Designing a minibinder against Penicillium RNase III

The target, Penicillium RNase III or possibly one domain of it: MSYPPGEEIPYTFEDESLRDEALEAASAFSKPEGNKRLALIGDAVLRLILYMHGYVRGWSTEQMSDLQSKIVGTNVNLVLVGFHRGLDRVIRPNPAQNYVQERLMATTMEAIIGAVYLDSGEDIVVTRQFIVDLGLLPDLPE

The starting binder, 64 residues long: MEEFVEEFRKLVEEYDEIFDELGESGGGDDEEFKKLLKQWQKDLKELAKKAREQRRRERRERRR

Predicted structure:
Amino acid sequence: MSYPPGEEIPYTFEDESLRDEALEAASAFSKPEGNKRLALIGDAVLRLILYMHGYVRGWSTEQMSDLQSKIVGTNVNLVLVGFHRGLDRVIRPNPAQNYVQERLMATTMEAIIGAVYLDSGEDIVVTRQFIVDLGLLPDLPE
Amino acid sequence: MEEFVEEFRKLVEEYDEIFDELGESGGGDDEEFKKLLKQWQKDLKELAKKAREQRRRERRERRR
């Protein structure tokens, strides 16, 4: 199922500068950090939410660790979901490149999560719902 | 903002190690997991709030 233009990010930002920063690739000359600082925040938030998700469902510690690896550690799921949402249409890549690399997509997914967390006033419930709405958080093992 | 970057890295590393150790020792009890998750959420929220306030101050100074 493809998403129409304008529906790539299922969250309405109050501070649009957070959205703009989250979608910006790092550039050595104009934007040296790009979205990397937001991505670090998003990485921390996502890891917490995955642990909370497994805990509520009674998962073993092995199951929770496996989920962390698959969702955050390998980046593969972040990349697949990001392209499925059509985020490559809205990401601003490094001007020296004319395409969205998988690494940039993964970093941007985390940056958007970080931006939502900050924009919501550090609201883990809103942020978890955003992650669910993205299609990143599985309901069941398998 | 670089000091917050390092603090976020340390936060994730600390809690990942704690949960890995609990998994290796047979899972621990539910109360220990619950306490750790609540503390992580509290620590993360406080750090992120400081980062957001610093980001807001930096943006105001640059625009003017």
């Amino acid at each position: 199922m493809s998403y129409p233009p304008g529906e790539e990010i299922p969250y309405t930002f109050e501070d649009e500068s957070l959205r703009d920063e989250a979608l910006e690739a790092a550039s050595a000359f104009s934007k040296p950090e790009g979205n990397k600082r937001l991505a670090l925040i998003g990485d921390a938030v996502l890891r917490l939410i995955l642990y909370m998700h497994g805990y509520v469902r009674g998962w073993s510690t092995e199951q929770m660790s496996d989920l962390q690896s698959k969702i955050v550690g390998t980046n593969v799921n972040l990349v697949l979901v990001g392209f499925h949402r059509g985020l490559d249409r809205v990401i601003r890549p490094n001007p020296a490149q004319n395409y969205v690399q998988e690494r940039l997509m993964a970093t941007t997914m985390e940056a958007i999560i970080g931006a939502v967390y900050l924009d919501s006033g550090e609201d883990i419930v809103v942020t978890r719902q955003f992650i669910v709405d993205l299609g990143l958080l599985p309901d069941l093992p398998e | 903002m670089e000091e917050f970057v390092e603090e976020f890295r340390k936060l994730v590393e600390e809690y990942d190690e704690i949960f890995d150790e609990l998994g290796e020792s047979g899972g621990g009890d539910d109360e220990e997991f619950k306490k750790l998750l609540k503390q992580w959420q509290k620590d993360l929220k406080e750090l992120a709030k400081k980062a957001r306030e610093q980001r807001r101050r930096e943006r105001r100074e640059r625009r003017r």

The binder lays two helices across a mostly helical site. There the target offers nonpolar and aromatic side chains, including Ile41, Ala44, Leu48, Tyr51, Tyr55 and Tyr117, alongside charged ones such as Asp15, Arg37, Arg47 and Glu122. Every structure and outcome here is computed, not measured in an assay. Each candidate makes replacements in the parent sequence, the best binder so far.

1. Will F8Q with R55Q let the binder engage the target more strongly? No, far less strongly, by prediction. In the parent, Phe8 rests on target Ile41, and Arg55 forms salt bridges to target Asp15 and Glu21. The candidate cannot be placed reliably, and either replacement could be responsible.

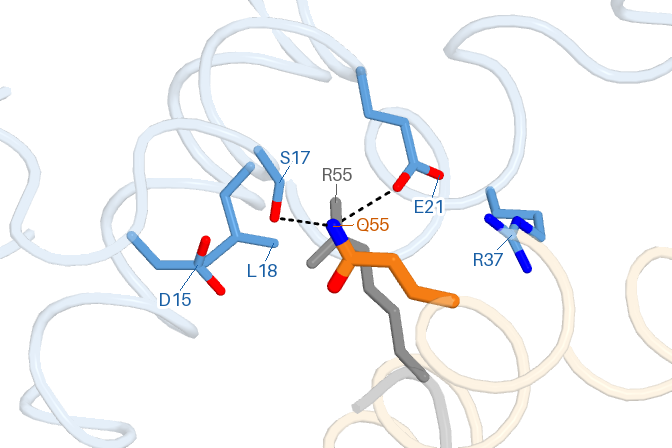
R55Q near target Asp15, Ser17, Leu18, Glu21 and Arg37, with the old side chain gray, the new one orange and target residues blue. In every panel, a dashed line is a polar contact in that particular model; only those that persist from model to model count as bonds in the text.

2. If we introduce R9M and K49F, does predicted binding go down? Yes, it drops. Met9 settles against target Leu40, which Arg9 only grazed, while position 49 still just brushes target Glu122. These contacts do not explain the drop.

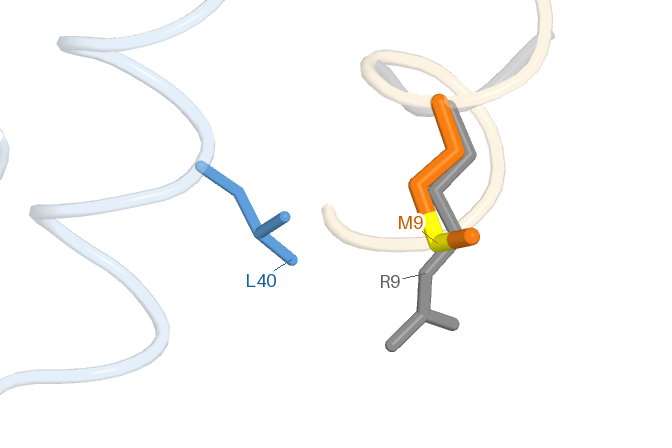
R9M beside target Leu40.

3. Would M1S be a gain or a loss for predicted binding? A gain, and it is carried forward. The small, polar serine at the binder's tip gives up most of methionine's contact with target Arg37, while binder Lys49 now meets target Glu122. Why this helps is unclear.

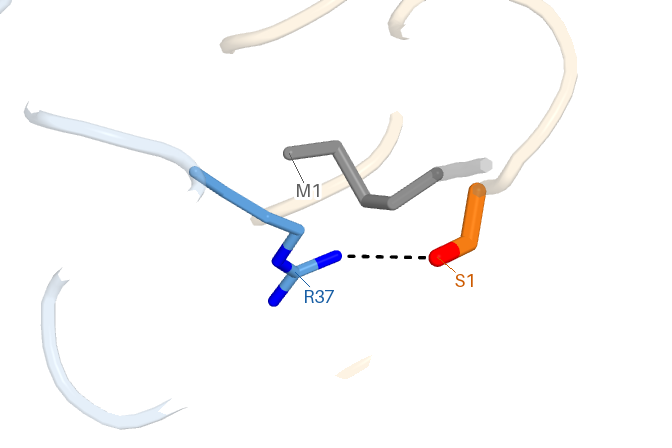
M1S beside target Arg37.

4. Is the version with L37W and E58Y a better predicted binder than the parent sequence? No, a far poorer one. The parent's Leu37 nestles among target Tyr51, Met52 and Tyr55, and its Glu58 pairs with target Arg37. No dependable arrangement emerges; crowding by tryptophan and loss of the charge pair are both plausible causes.

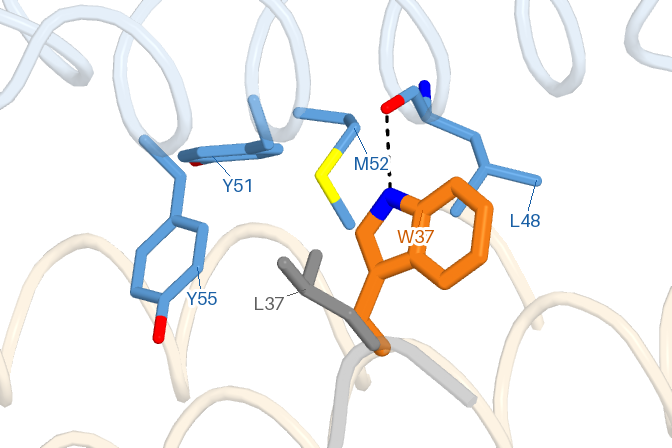
L37W with target Leu48, Tyr51, Met52 and Tyr55.

5. Will F19L with G27D strengthen modelled binding? No, it stays about the same. Leu19 keeps the contact Phe19 made with target Tyr51, suggesting that a ring is optional here. In the binder's loop, Asp27 loses glycine's faint touch on target Thr61.

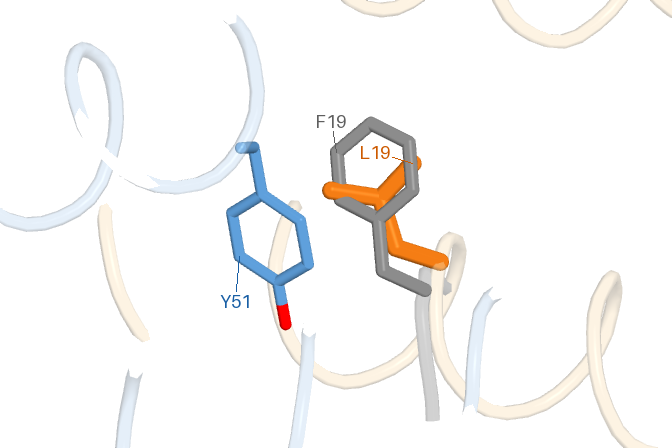
F19L beside target Tyr51.

6. With D16G and L37M, does predicted binding fall? No, it holds steady. Gly16 gives up the salt bridge to target Arg47, so that pair seems dispensable in this setting. Flexible, nonpolar Met37 keeps leucine's contacts with target Tyr51, Met52 and Tyr55.

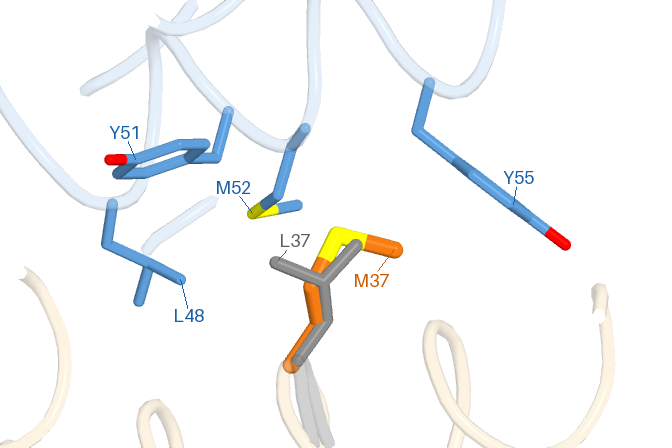
L37M with target Leu48, Tyr51, Met52 and Tyr55.

7. Would R52K with R55L be a gain or a loss? A predicted gain, and both enter the parent sequence. Lys52 preserves the salt bridge to target Glu122 and adds a hydrogen bond to the backbone of target Leu118. Leu55 trades arginine's polar network for light contacts that include target Leu38 and Leu118. Binder Arg59 takes over pairing with target Asp15, perhaps offsetting that trade.

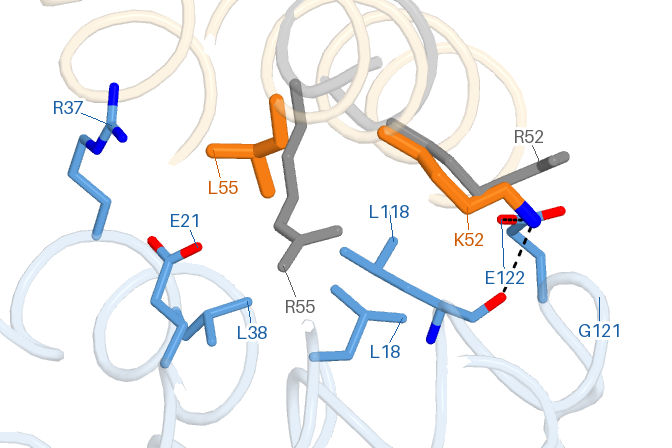
R55L and R52K with target Leu18, Glu21, Arg37, Leu38, Leu118, Gly121 and Glu122.

8. Does the version with W40I and Q41M outperform the parent? No, it is predicted to bind far more weakly. The binder's broad Trp40 spans target Arg47, Leu48 and Tyr51, whereas isoleucine reaches only Leu48. Met41 keeps target Met52 but loses glutamine's contact with Leu48. Reduced coverage of this patch probably explains the combined loss.

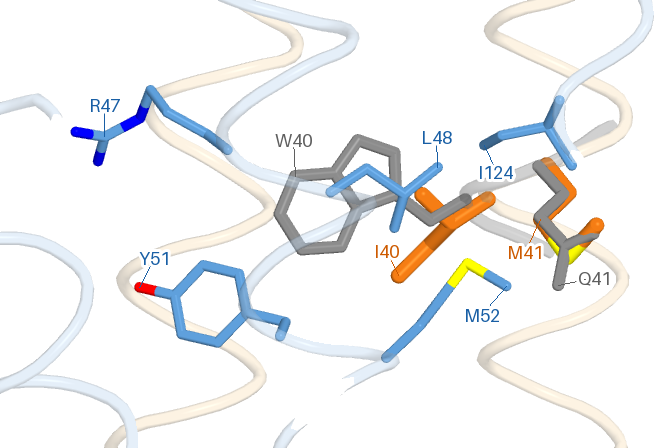
Q41M and W40I with target Arg47, Leu48, Tyr51, Met52 and Ile124.

9. Will D16E with G23S let the binder hold the target more strongly? Yes, the prediction improves, and both are kept. One carbon longer than aspartate, Glu16 retains the salt bridge to target Arg47 and also lies against target Tyr51. Ser23 hydrogen-bonds to target Thr61, which glycine merely skimmed. Either could contribute.

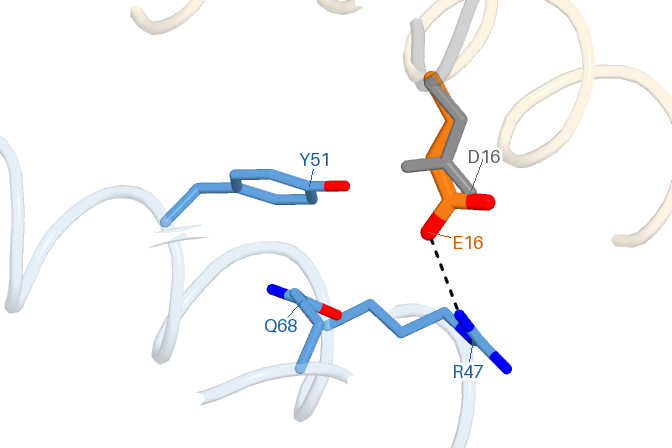
D16E with target Arg47, Tyr51 and Gln68.

10. If we introduce K34L and A48G, does computed binding go down? No, it stays level, and the parent stands. Leu34 leans on target Tyr55 as lysine did. Gly48 loosens alanine's contact with target Tyr117, but binder Lys45 gains a backbone hydrogen bond with that tyrosine, possibly compensating.

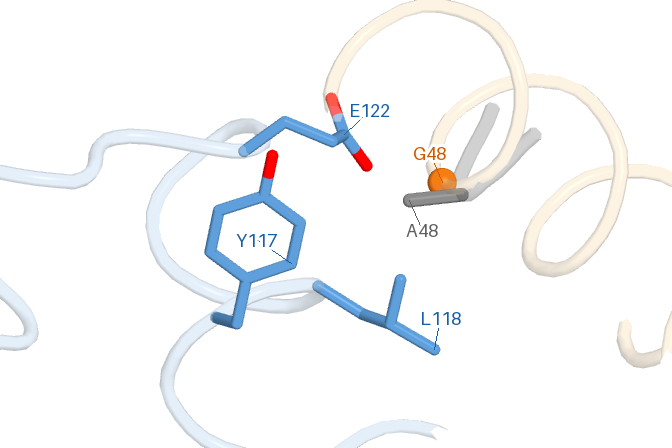
A48G with target Tyr117, Leu118 and Glu122.

11. Would V12I with F19M help or hurt predicted binding? It helps, and both are carried forward. The larger Ile12 adds target Asp43 to valine's contacts with Ala44 and Arg47. Met19 keeps target Tyr51 and Met64 and also reaches Thr61. Binder Tyr15 now engages target Ala44 and Arg47, so the first helix appears to fit more closely overall.

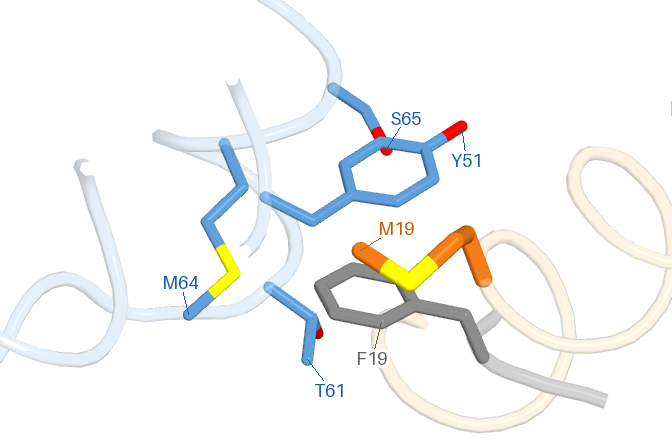
F19M with target Tyr51, Thr61, Met64 and Ser65.

12. Is the L55A version a better predicted binder? No, a much poorer one. Leucine lightly touches target Leu18, Glu21, Arg37, Leu38 and Leu118; alanine brushes only Arg37. Binder Tyr15 also loses its new contacts. Leucine's bulk may help seat the whole binder despite its loose fit.

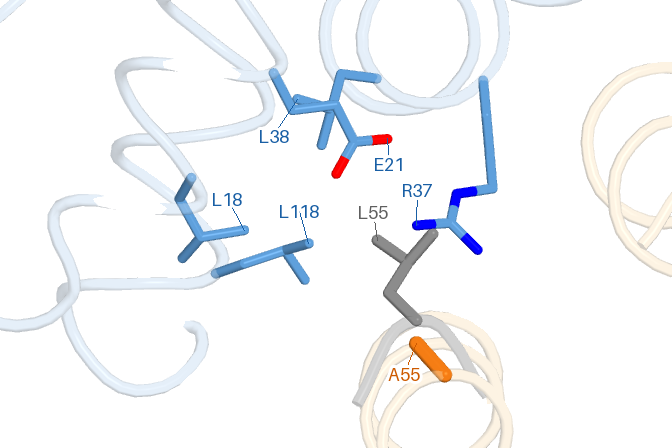
L55A with target Leu18, Glu21, Arg37, Leu38 and Leu118.

13. Will L44G make the binder engage more strongly? No, predicted binding is far weaker, with no trustworthy placement. The parent's Leu44 sits against target Ala44, Val45 and Tyr117. Glycine probably leaves this nonpolar patch unfilled and may also destabilize the binder's second helix.

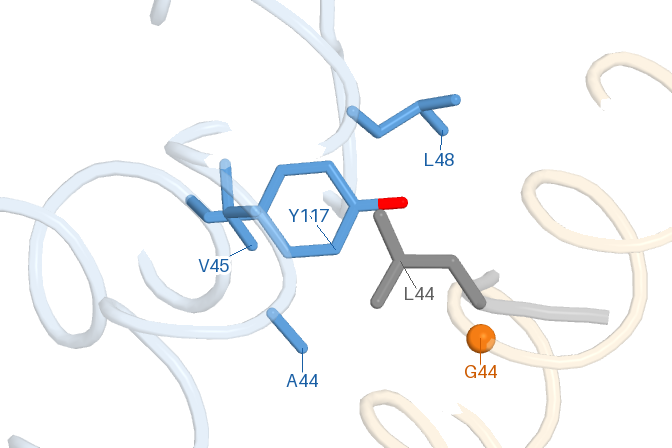
L44G laid onto the parent's pose, with target Ala44, Val45, Leu48 and Tyr117.

14. With Y15L and D30N, does predicted binding decline? Yes, sharply. Leu15 still meets target Arg47 and Tyr51 but loses target Ala44, including tyrosine's hydrogen bond to its backbone. Asn30 keeps aspartate's hydrogen bonding to target Tyr55. Losing Tyr15 therefore looks the likelier cause, though it is not tested alone.

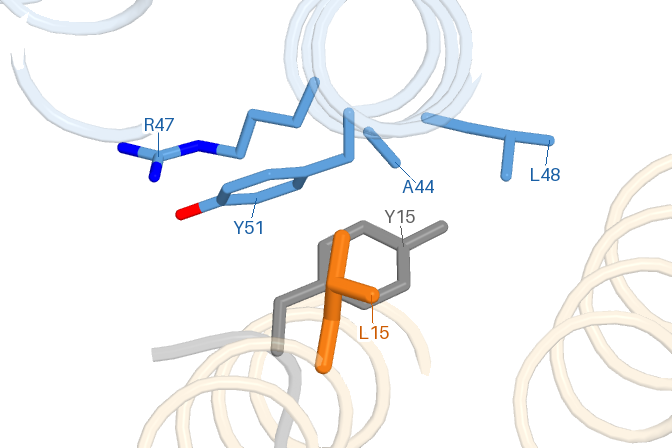
Y15L with target Ala44, Arg47, Leu48 and Tyr51.

15. Would F4E with A51F be a gain or a loss? A large predicted loss. Glu4 abandons phenylalanine's contact with target Arg37, despite their opposite charges. Phe51 presses on target Arg37, Ile41 and Leu118, where alanine only grazed Ile41. Binder Phe8 and Arg9 lose target Leu40, hinting that the first helix is displaced.

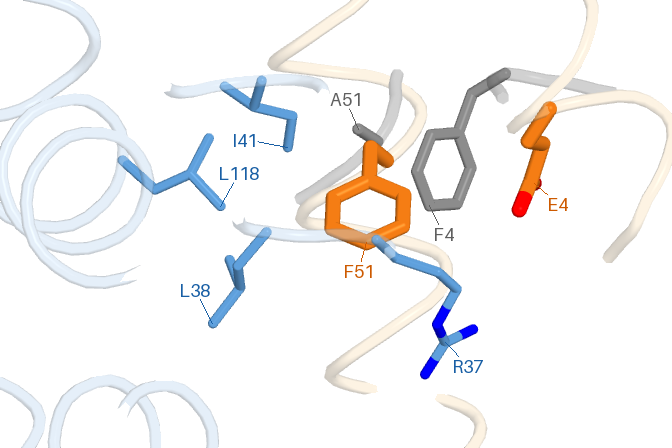
A51F and F4E with target Arg37, Leu38, Ile41 and Leu118.

16. Is the version with K34L and K52H a better binder in the model? No, a far poorer one. Leu34 keeps target Tyr55, although binder Asp30 loses it. Shorter and mostly uncharged, His52 still touches target Leu118 but loses the hydrogen bond to its backbone and the salt bridge to target Glu122. Since K34L is tolerated in candidate 10, histidine is the likelier cause.

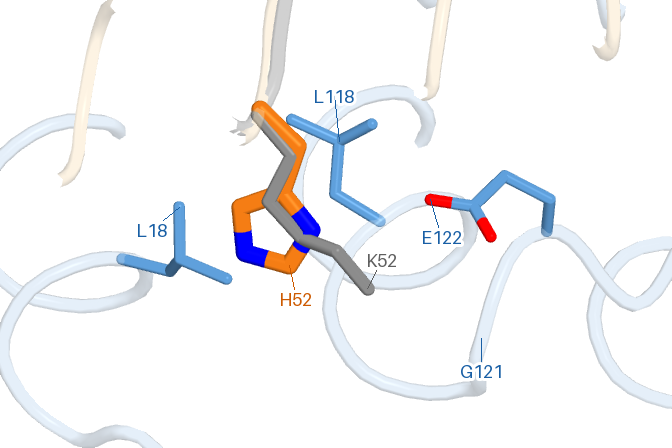
K52H with target Leu18, Leu118, Gly121 and Glu122.

The best design is candidate 11, which carries M1S, V12I, D16E, F19M, G23S, R52K and R55L. It is predicted to bind far better than the start, through a confidently modelled interface.

Its sequence: SEEFVEEFRKLIEEYEEIMDELSESGGGDDEEFKKLLKQWQKDLKELAKKAKEQLRRERRERRR

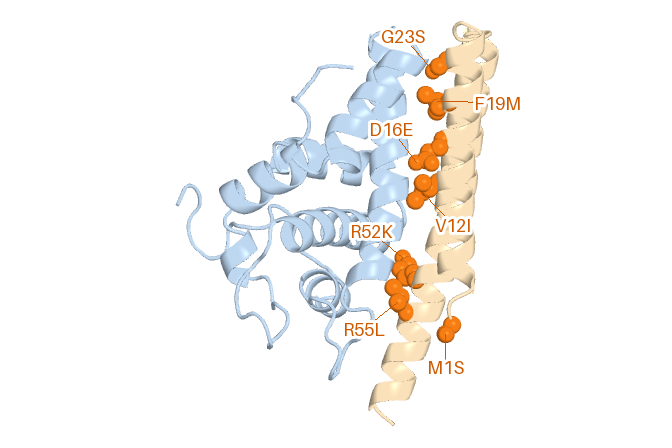
The final complex, with the target pale blue, the binder pale orange and side chains that differ from the start as orange spheres.

The predictions favor a well-filled nonpolar interface with polar contacts around it. Replacements made alone show that binder Leu44, against target Val45 and Tyr117, and Leu55, near target Leu38 and Leu118, matter, and that serine beats methionine at position 1.

Paired replacements give less certain guidance. On the binder's first helix, the predictions favor aromatic Phe4, Phe8 and Tyr15, with Ile12 and Met19, along the target surface from Arg37 to Tyr51. They also favor Glu16 facing target Arg47 and Ser23 bonding to target Thr61. On the second helix, they favor broad Trp40 over target Leu48 and Tyr51, leucine or methionine at 37, and a long, positive side chain at 52 for target Glu122.

Avoid stripping binder positions 44 and 55 down to glycine or alanine, and be wary of shrinking 15 or 40, placing large rings at 37 or 51, or removing the charge at 52.